# Designing a minibinder for a Bacteroidales acyltransferase

The target was 1-acyl-sn-glycerol-3-phosphate acyltransferase from a Bacteroidales bacterium, an enzyme of phospholipid synthesis. Its site spanned helices, strands and loops, mixing hydrophobic surfaces with polar and basic residues.

Target sequence: MLMAPIFGSKFWGYHPPKWWSRLTCWLALCRIKTRGHEHLDPKQSYVFVANHQGAFDIFLVYGFLKQTVVWMQKQSLRKIPFVGYASEKAGHVFVDNSSVTSRATTIENAKKKISKGVSMVIFPEGARTRTGKMGRFKRGAFYLAKDMELPIVPLTINGPFDVLKRNTLKLKPGQKMELVIHPPIATKNLTQTEMEKLMDHARDIIHSELWEKYK

Starting binder, 67 residues: MSWDDLSDSEKRIALILAPLIYFIARGIPPSGDLINKAFYLLAVLTGDDEFERALFSADDELDRLYR

A model of the two together, with the target as the first chain:
């Protein structure tokens, strides 16, 4: 039975990408382990912050989080045929640094897309690790979560670093991957000092569940 | 180049991308997220780090927004 109202942007952004993300992990012969789903409320919107280990981070998070999630993308992607349209239909949030009003515009766009149980995923390291070890966190994700008054959920990602090496077609089969979902951290009513401590705390939480080889 | 010339890894990557190519060839519109993930994987495989980050790791831009 096809239910046209149920097949809106949220449905199409959720179901095909989750299935394909899971298939991608399984075709790579990865052994997937997840834990901490009990910490999350399916009706609540969150800002997920995760370490960034490798290309398969995207597929692991998309495939094995139960929440509908969107990402942050560069505004310049809107100029690329097919990619910009696809990103808009998927509900991703564009970041534009071209003007003094860009922050307010980005926050308003994020608020429109992150409501009603839709969550956002951000990698505060800014790039995939080159060494397997976790780098410093940038503050943008945390201040965005504060401005949106959304809880932060740390995610620990283990394994993708060893699945697909940078700049190669060498996909290593049989690798283990793990997604650990940590308890949400409230951002409401925090001072700037408390937010900076929250950033350090979130980093420590994520680091604590890294496998030894990634520490 | 034939299928037998591909390594096992290259074969797995081709199989991962095959459903997207099939949908496009049949005129079946793929979802926006499916397209984005395919372009992400292509950016990773070709070593286009700037494009890769633009798609799913724009935190540098977000950090600059708050600076």
């Amino acid at each position: 039975m096809l239910m046209a109202p149920i097949f809106g942007s949220k449905f199409w952004g959720y179901h095909p990408p989750k299935w394909w993300s899971r298939l991608t992990c399984w075709l790579a012969l990865c052994r997937i382990k997840t834990r901490g789903h009990e910490h999350l409320d399916p009706k609540q919107s969150y800002v997920f912050v995760a370490n960034h280990q490798g290309a398969f981070d995207i597929f692991l998070v998309y495939g094995f989080l139960k929440q509908t999630v969107v990402w942050m993308q560069k505004q310049s992607l809107r100029k690329i045929p097919f990619v910009g349209y696809a990103s808009e239909k998927a509900g991703h949030v564009f970041v534009d640094n071209s003007s003094v009003t860009s922050r307010a515009t980005t926050i308003e766009n994020a608020k429109k897309k992150i409501s009603k149980g839709v969550s956002m995923v951000i990698f505060p390291e800014g790039a995939r690790t080159r060494t397997g070890k976790m780098g410093r966190f940038k503050r943008g994700a945390f201040y965005l979560a504060k401005d949106m008054e959304l809880p932060i959920v740390p995610l620990t990602i283990n394994g993708p670093f060893d699945v697909l090496k940078r700049n190669t077609l060498k996909l290593k089969p049989g690798q283990k991957m793990e997604l650990v979902i940590h308890p949400p951290i409230a951002t409401k009513n925090l001072t700037q000092t408390e937010m900076e401590k929250l950033m350090d705390h979130a980093r420590d939480i994520i680091h604590s569940e890294l496998w030894e080889k990634y520490k | 180049m034939s299928w037998d010339d591909l390594s096992d890894s290259e074969k797995r990557i081709a199989l991962i991308l095959a459903p997207l190519i099939y949908f496009i060839a049949r005129g079946i519109p793929p979802s926006g997220d499916l397209i984005n993930k395919a372009f992400y994987l292509l950016a990773v495989l070709t070593g286009d780090d700037e494009f890769e980050r633009a798609l799913f790791s724009a935190d540098d831009e977000l950090d600059r927004l708050y600076r």

All structures and binding effects described here were computed, and none was measured. Each variant changed binder residues in the template, meaning the best design so far, and was compared with it.

## 1. Arg12Ala and Ala54Ile

With Arg12Ala and Ala54Ile, the binder was less likely to bind, by the model, and the template stayed. Arg12 had packed against target Leu171 and Pro173, while Ala54 lay against target Lys74 and Leu77, hydrogen-bonding backbone to backbone with Lys74. The variant could not be placed reliably, so lost packing and crowding by isoleucine remained only possible explanations.

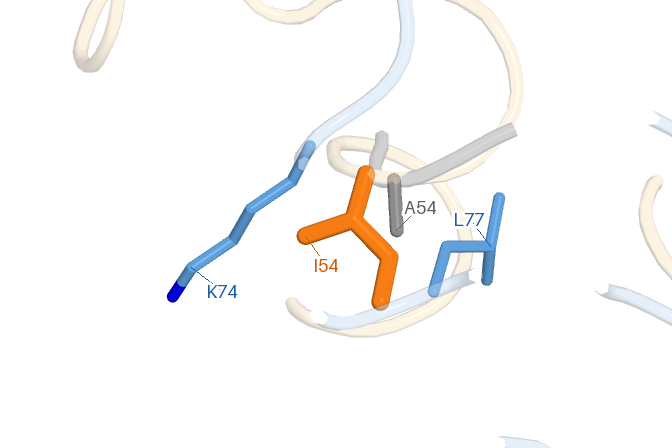
Ala54Ile beside target Lys74 and Leu77, with the old side chain gray, the new one orange and target residues blue. In every panel, a dashed line is a polar contact in that particular model; the text follows the consensus of the predictions, so the two can differ.

## 2. Lys37Met

Lys37Met was expected to enhance affinity and entered the template. In helix 2, lysine had rested against target Trp20, Phe59 and Tyr62. Methionine kept these contacts and added target Pro17. Its flexible, uncharged chain probably suited this aromatic patch by filling it without burying a charge.

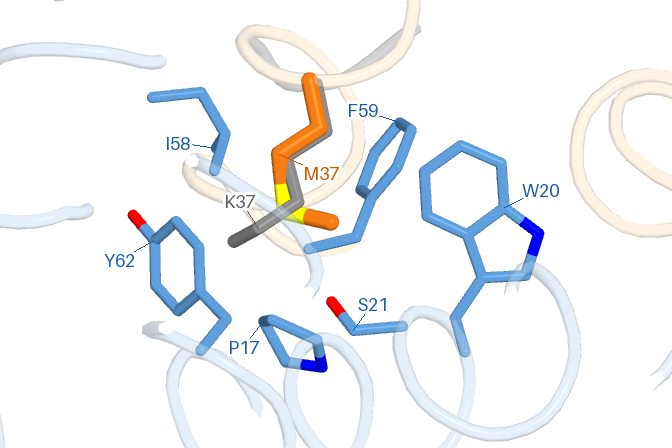
Lys37Met among target Pro17, Trp20, Phe59 and Tyr62.

## 3. Glu52Arg and Ser57Ala

Glu52Arg with Ser57Ala was computed to be strongly unfavorable and was dropped. Glu52 had formed a salt bridge with target Arg128, and Ser57 a hydrogen bond with the backbone of target Gly126. No dependable bound structure emerged. Placing like charges together and removing the hydroxyl could each have contributed.

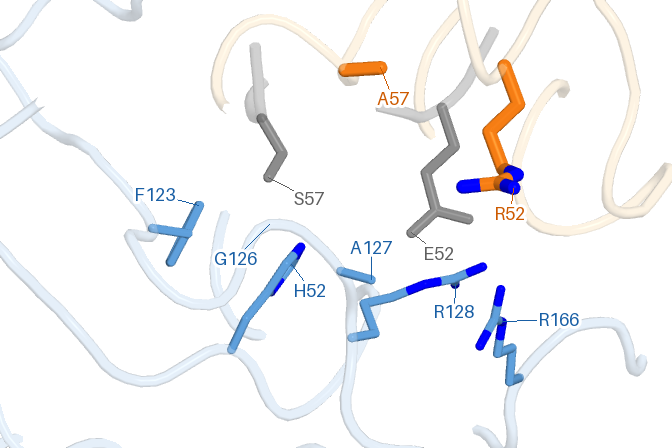
Glu52Arg and Ser57Ala near target Gly126 and Arg128.

## 4. Leu55Glu

Leu55Glu was expected to reduce affinity and was not kept. Like leucine, glutamate touched target Leu77 and hydrogen-bonded through its backbone to target Gln73. The local contacts therefore explained little, though a carboxylate beside a hydrophobic side chain may have been costly to strip of water.

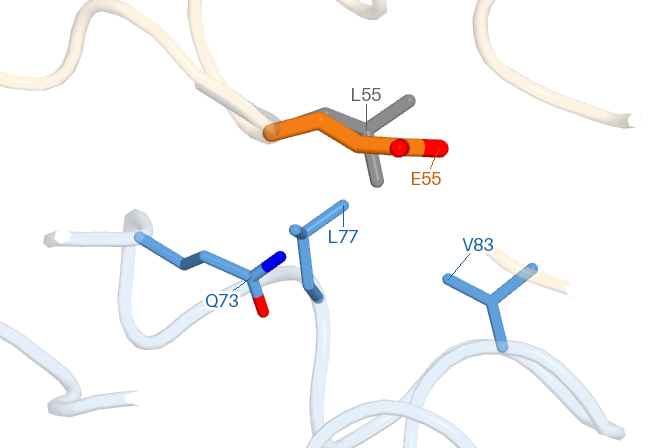
Leu55Glu beside target Gln73, Leu77 and Val83.

## 5. Leu45Glu

The model rated Leu45Glu less likely to bind, so leucine stayed. Leucine, in helix 2, had packed against target Leu169. Glutamate retained that contact and added a hydrogen bond to its backbone, but binder Ser9 lost its hold on target Lys170 and Leu171. The new bond apparently did not offset having a charge against this hydrophobic loop.

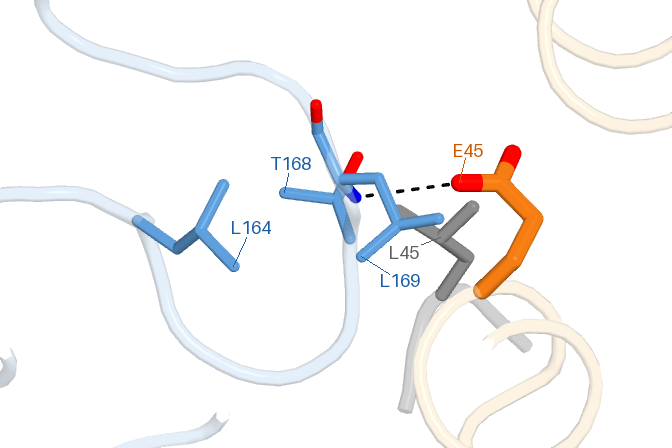
Leu45Glu near target Leu164 and Leu169.

## 6. Asp33Thr and Phe56Tyr

Asp33Thr and Phe56Tyr together were computed to be favorable, and both joined the template. Threonine kept aspartate's packing against target Pro17 and Tyr62 but gave up hydrogen bonds to target Tyr62 and His92. Tyr56 stayed against target Ile58 and Trp71, losing phenylalanine's contact with Tyr62. Shedding a partly buried charge may have helped, but neither change was tested alone.

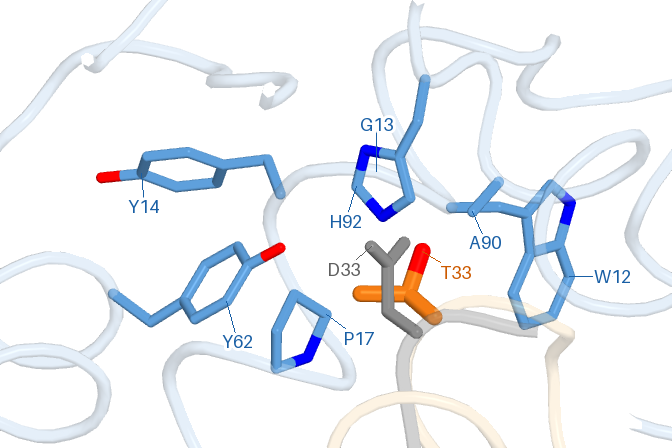
Asp33Thr near target Pro17, Tyr62 and His92.

## 7. Leu34Val and Leu41Trp

The combination of Leu34Val and Leu41Trp was more likely to bind, by the model, and became the template. Valine preserved leucine's contacts with target Pro16 and Trp20. Leu41 had made no lasting target contact, whereas tryptophan reached target Trp20 and Phe59. Extra aromatic packing was a plausible cause, although the two changes were not separated.

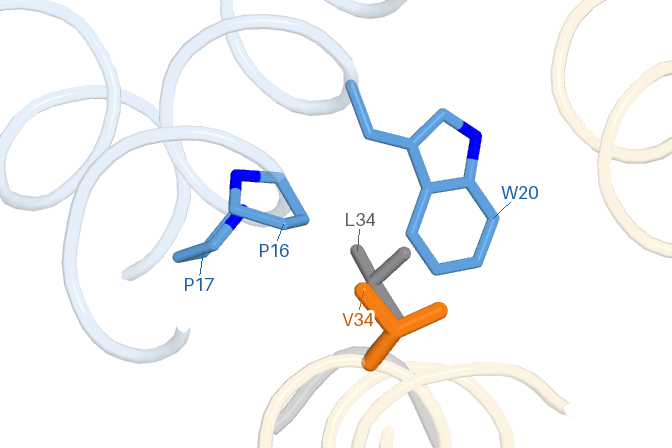
Leu34Val beside target Pro16, Pro17 and Trp20.

## 8. Ser57Tyr and Tyr66Asn

Ser57Tyr with Tyr66Asn was expected to reduce affinity, leaving the template unchanged. Tyr57 only grazed the target and lacked serine's bond to target Gly126. In helix 4, Tyr66 had packed against target Arg103, Gly140, Tyr143, Leu144 and Asp147, also hydrogen-bonding to Asp147. Asparagine merely touched Tyr143 and bonded to Arg103, suggesting that it was too small for this pocket.

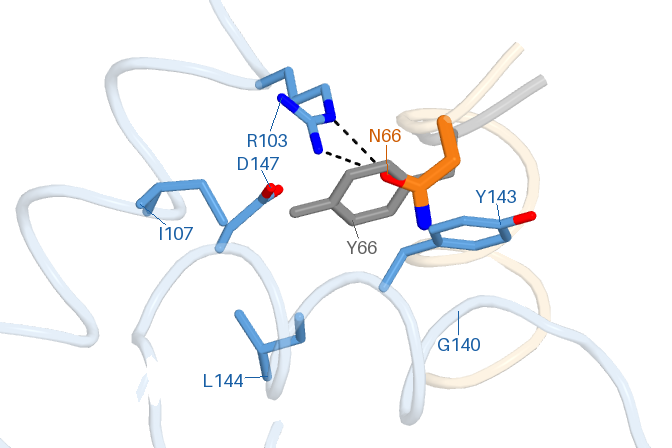
Tyr66Asn among target Arg103, Tyr143, Leu144 and Asp147.

## 9. Leu62Ile and Arg64Leu

Leu62Ile and Arg64Leu left predicted affinity about the same and were not adopted. Isoleucine kept target Met72, Gly140 and Leu144 as neighbors, trading Ala141 for Ile122. Leu64 packed against target Asn97, which arginine had only brushed. The similar hydrophobic side chain at 62 seemed tolerated, as did the loss of binder Ser57's bond to target Gly126, replaced by one to target His52.

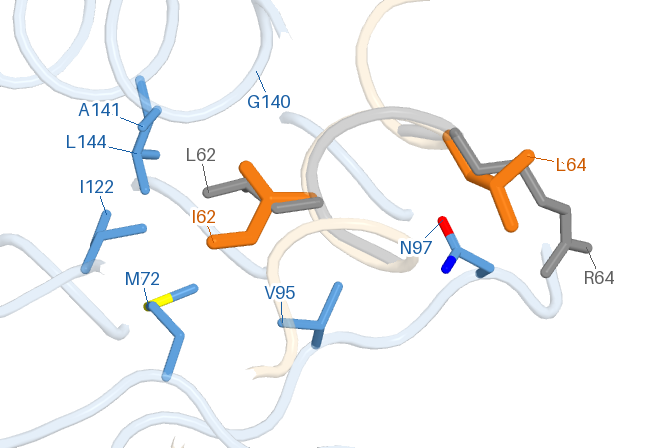
Leu62Ile and Arg64Leu near target Met72, Asn97, Ile122 and Leu144.

## 10. Phe39Asn and Ser57Thr

Computed to be unfavorable, Phe39Asn with Ser57Thr was set aside. Phenylalanine had covered target Phe82 and Val83, while asparagine scarcely reached Val83. Threonine touched target Gly126 without serine's hydrogen bond. Losing hydrophobic cover was a reasonable explanation, but either change could have mattered.

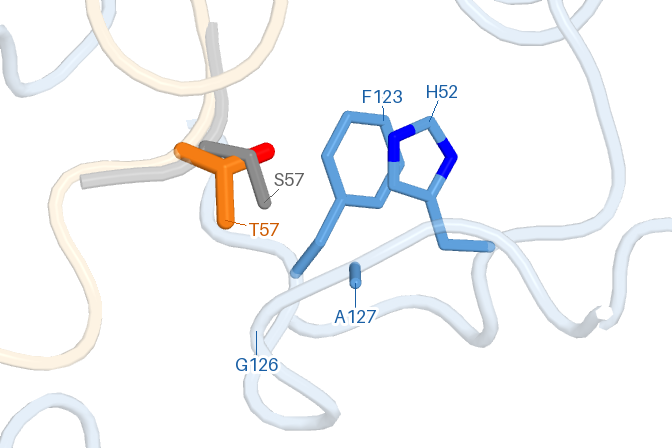
Ser57Thr near target His52, Phe123 and Gly126.

## 11. Tyr56Trp and Asp60Trp

Tyr56Trp plus Asp60Trp was far less likely to bind, by the model, and was discarded. Trp56 added target Tyr62 to tyrosine's contacts with target Ile58 and Trp71. Trp60 packed against target Gly126 and Lys138 but gave up aspartate's salt bridge with Lys138. The lost charge pair or crowding by the bulky rings may have outweighed the added packing.

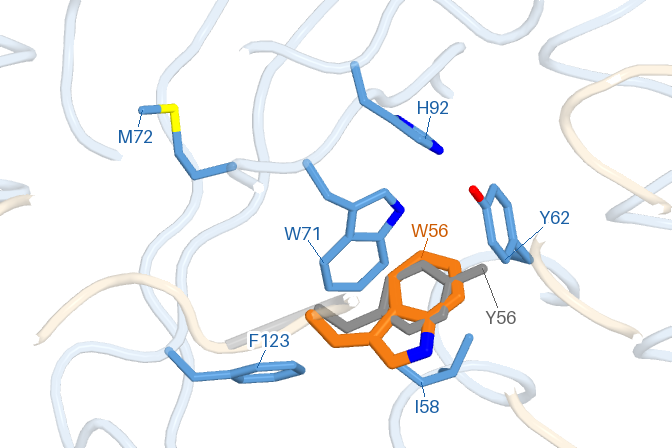
Tyr56Trp among target Ile58, Tyr62 and Trp71.

## 12. Ser31Ala and Arg64Gln

A large reduction in affinity was expected from Ser31Ala and Arg64Gln, and neither was retained. Alanine lost serine's contact with target Trp12, while glutamine hydrogen-bonded to target Asn97, which arginine had hardly met. Elsewhere, binder Ser9 came away from target Lys170 and Leu171. The local contacts did not account for so large an effect.

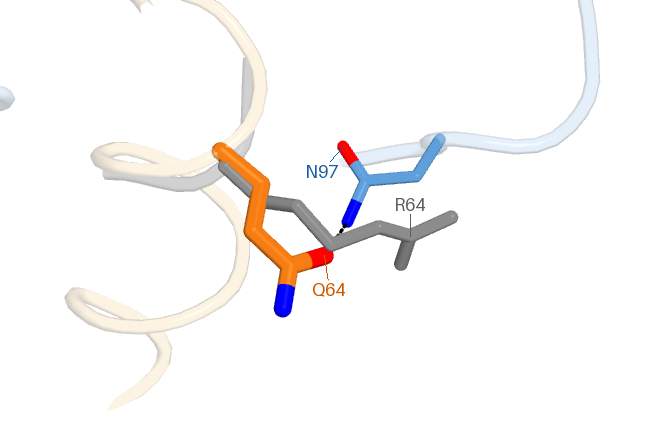
Arg64Gln beside target Asn97.

## 13. Val34Ile and Asp59Ala

Val34Ile with Asp59Ala was computed to be roughly neutral, so the template stood. Isoleucine added target Pro17 to valine's contacts with target Pro16 and Trp20. Alanine kept only Pro124 from aspartate's contacts with target Ile122, Phe123 and Pro124. Both positions may have been tolerant, or a gain may have canceled a loss.

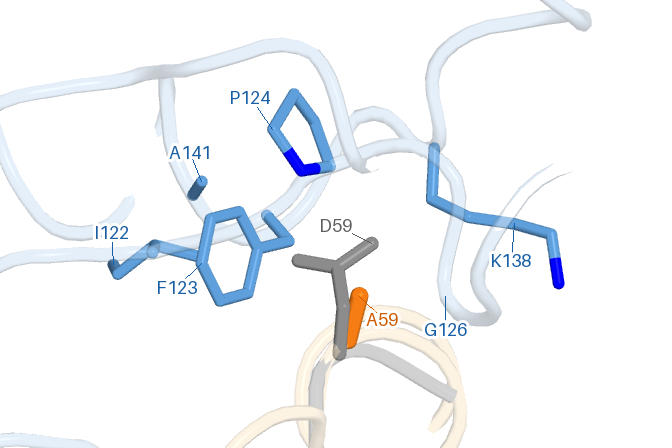
Asp59Ala near target Ile122, Phe123 and Pro124.

## 14. Arg12Leu and Ile35Val

By the model, Arg12Leu and Ile35Val made binding less likely, and they were not carried forward. Arginine had hydrogen-bonded to the backbone of target Leu27 and packed against target Leu29, Leu171 and Pro173. Leucine reached only Pro173. Valine, like isoleucine, contacted target Ala86. Arginine's length and polar tip probably mattered, although its replacement was never tested alone.

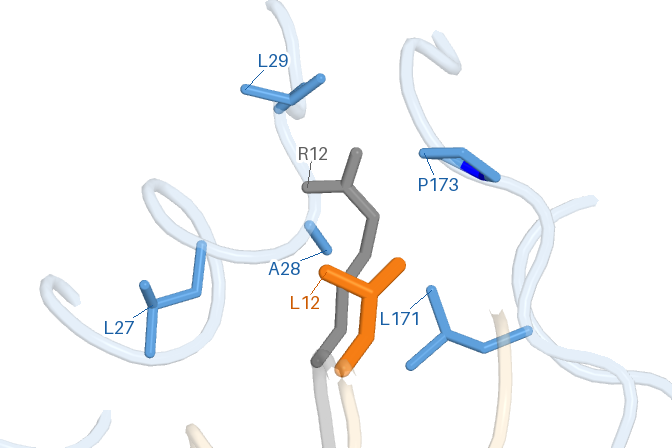
Arg12Leu near target Leu27, Leu29, Leu171 and Pro173.

## 15. Ala38Leu and Leu65Glu

Ala38Leu and Leu65Glu were expected to reduce affinity sharply and were left out. Leu38 packed against target Trp20, which alanine had only skimmed. Leu65 had lain against target Ser102, Arg103 and Thr106. Glutamate stayed there, touching target Asn97 and exchanging packing on Thr106 for a hydrogen bond. Crowding at 38 or charge burial at 65 were possible causes, which the contacts did not settle.

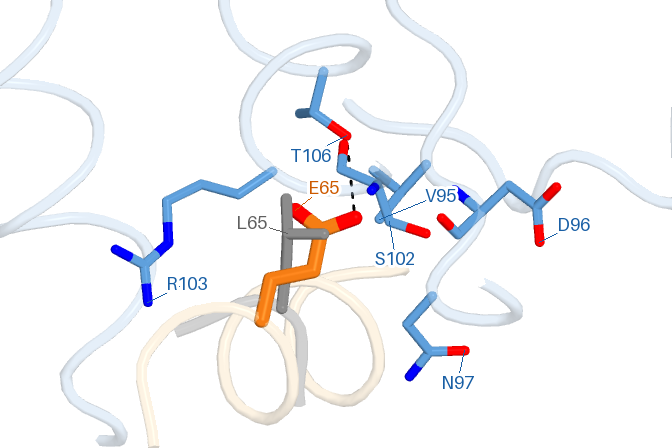
Leu65Glu among target Asn97, Ser102, Arg103 and Thr106.

## The best design and what the target wants

Variant 7 was best overall, carrying Asp33Thr, Leu34Val, Lys37Met, Leu41Trp and Phe56Tyr. It was computed to be far more favorable than the start, with a confidently modelled interface.

Final binder: MSWDDLSDSEKRIALILAPLIYFIARGIPPSGTVINMAFYWLAVLTGDDEFERALYSADDELDRLYR

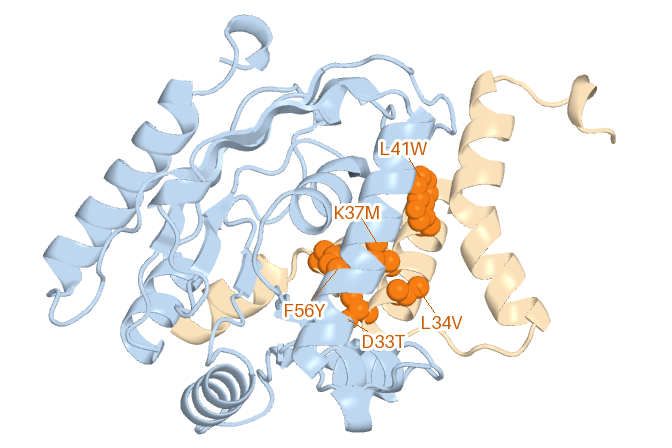
The final complex, with the target pale blue, the binder pale orange and side chains differing from the start as orange spheres.

The predictions favored uncharged packing by helix 2 against target Pro17, Trp20, Phe59 and Tyr62. Binder Met37 had the clearest support, while Thr33, Val34 and Trp41 arrived in paired changes. Single changes also favored leucine over glutamate at binder positions 45 and 55, facing target Leu169 and Leu77.

Evidence from pairs was less direct. It favored keeping aromatic rings at binder positions 39 and 66, tyrosine at 56, a hydrophobic side chain at 62, leucine at 65 and a long arginine at 12. It also supported small residues at 38, 54 and 57, and acidic Glu52 and Asp60 opposite target Arg128 and Lys138. The predictions argued against putting charges on hydrophobic surfaces, shrinking well-packed side chains, breaking those salt bridges, or assuming that an added contact meant tighter binding.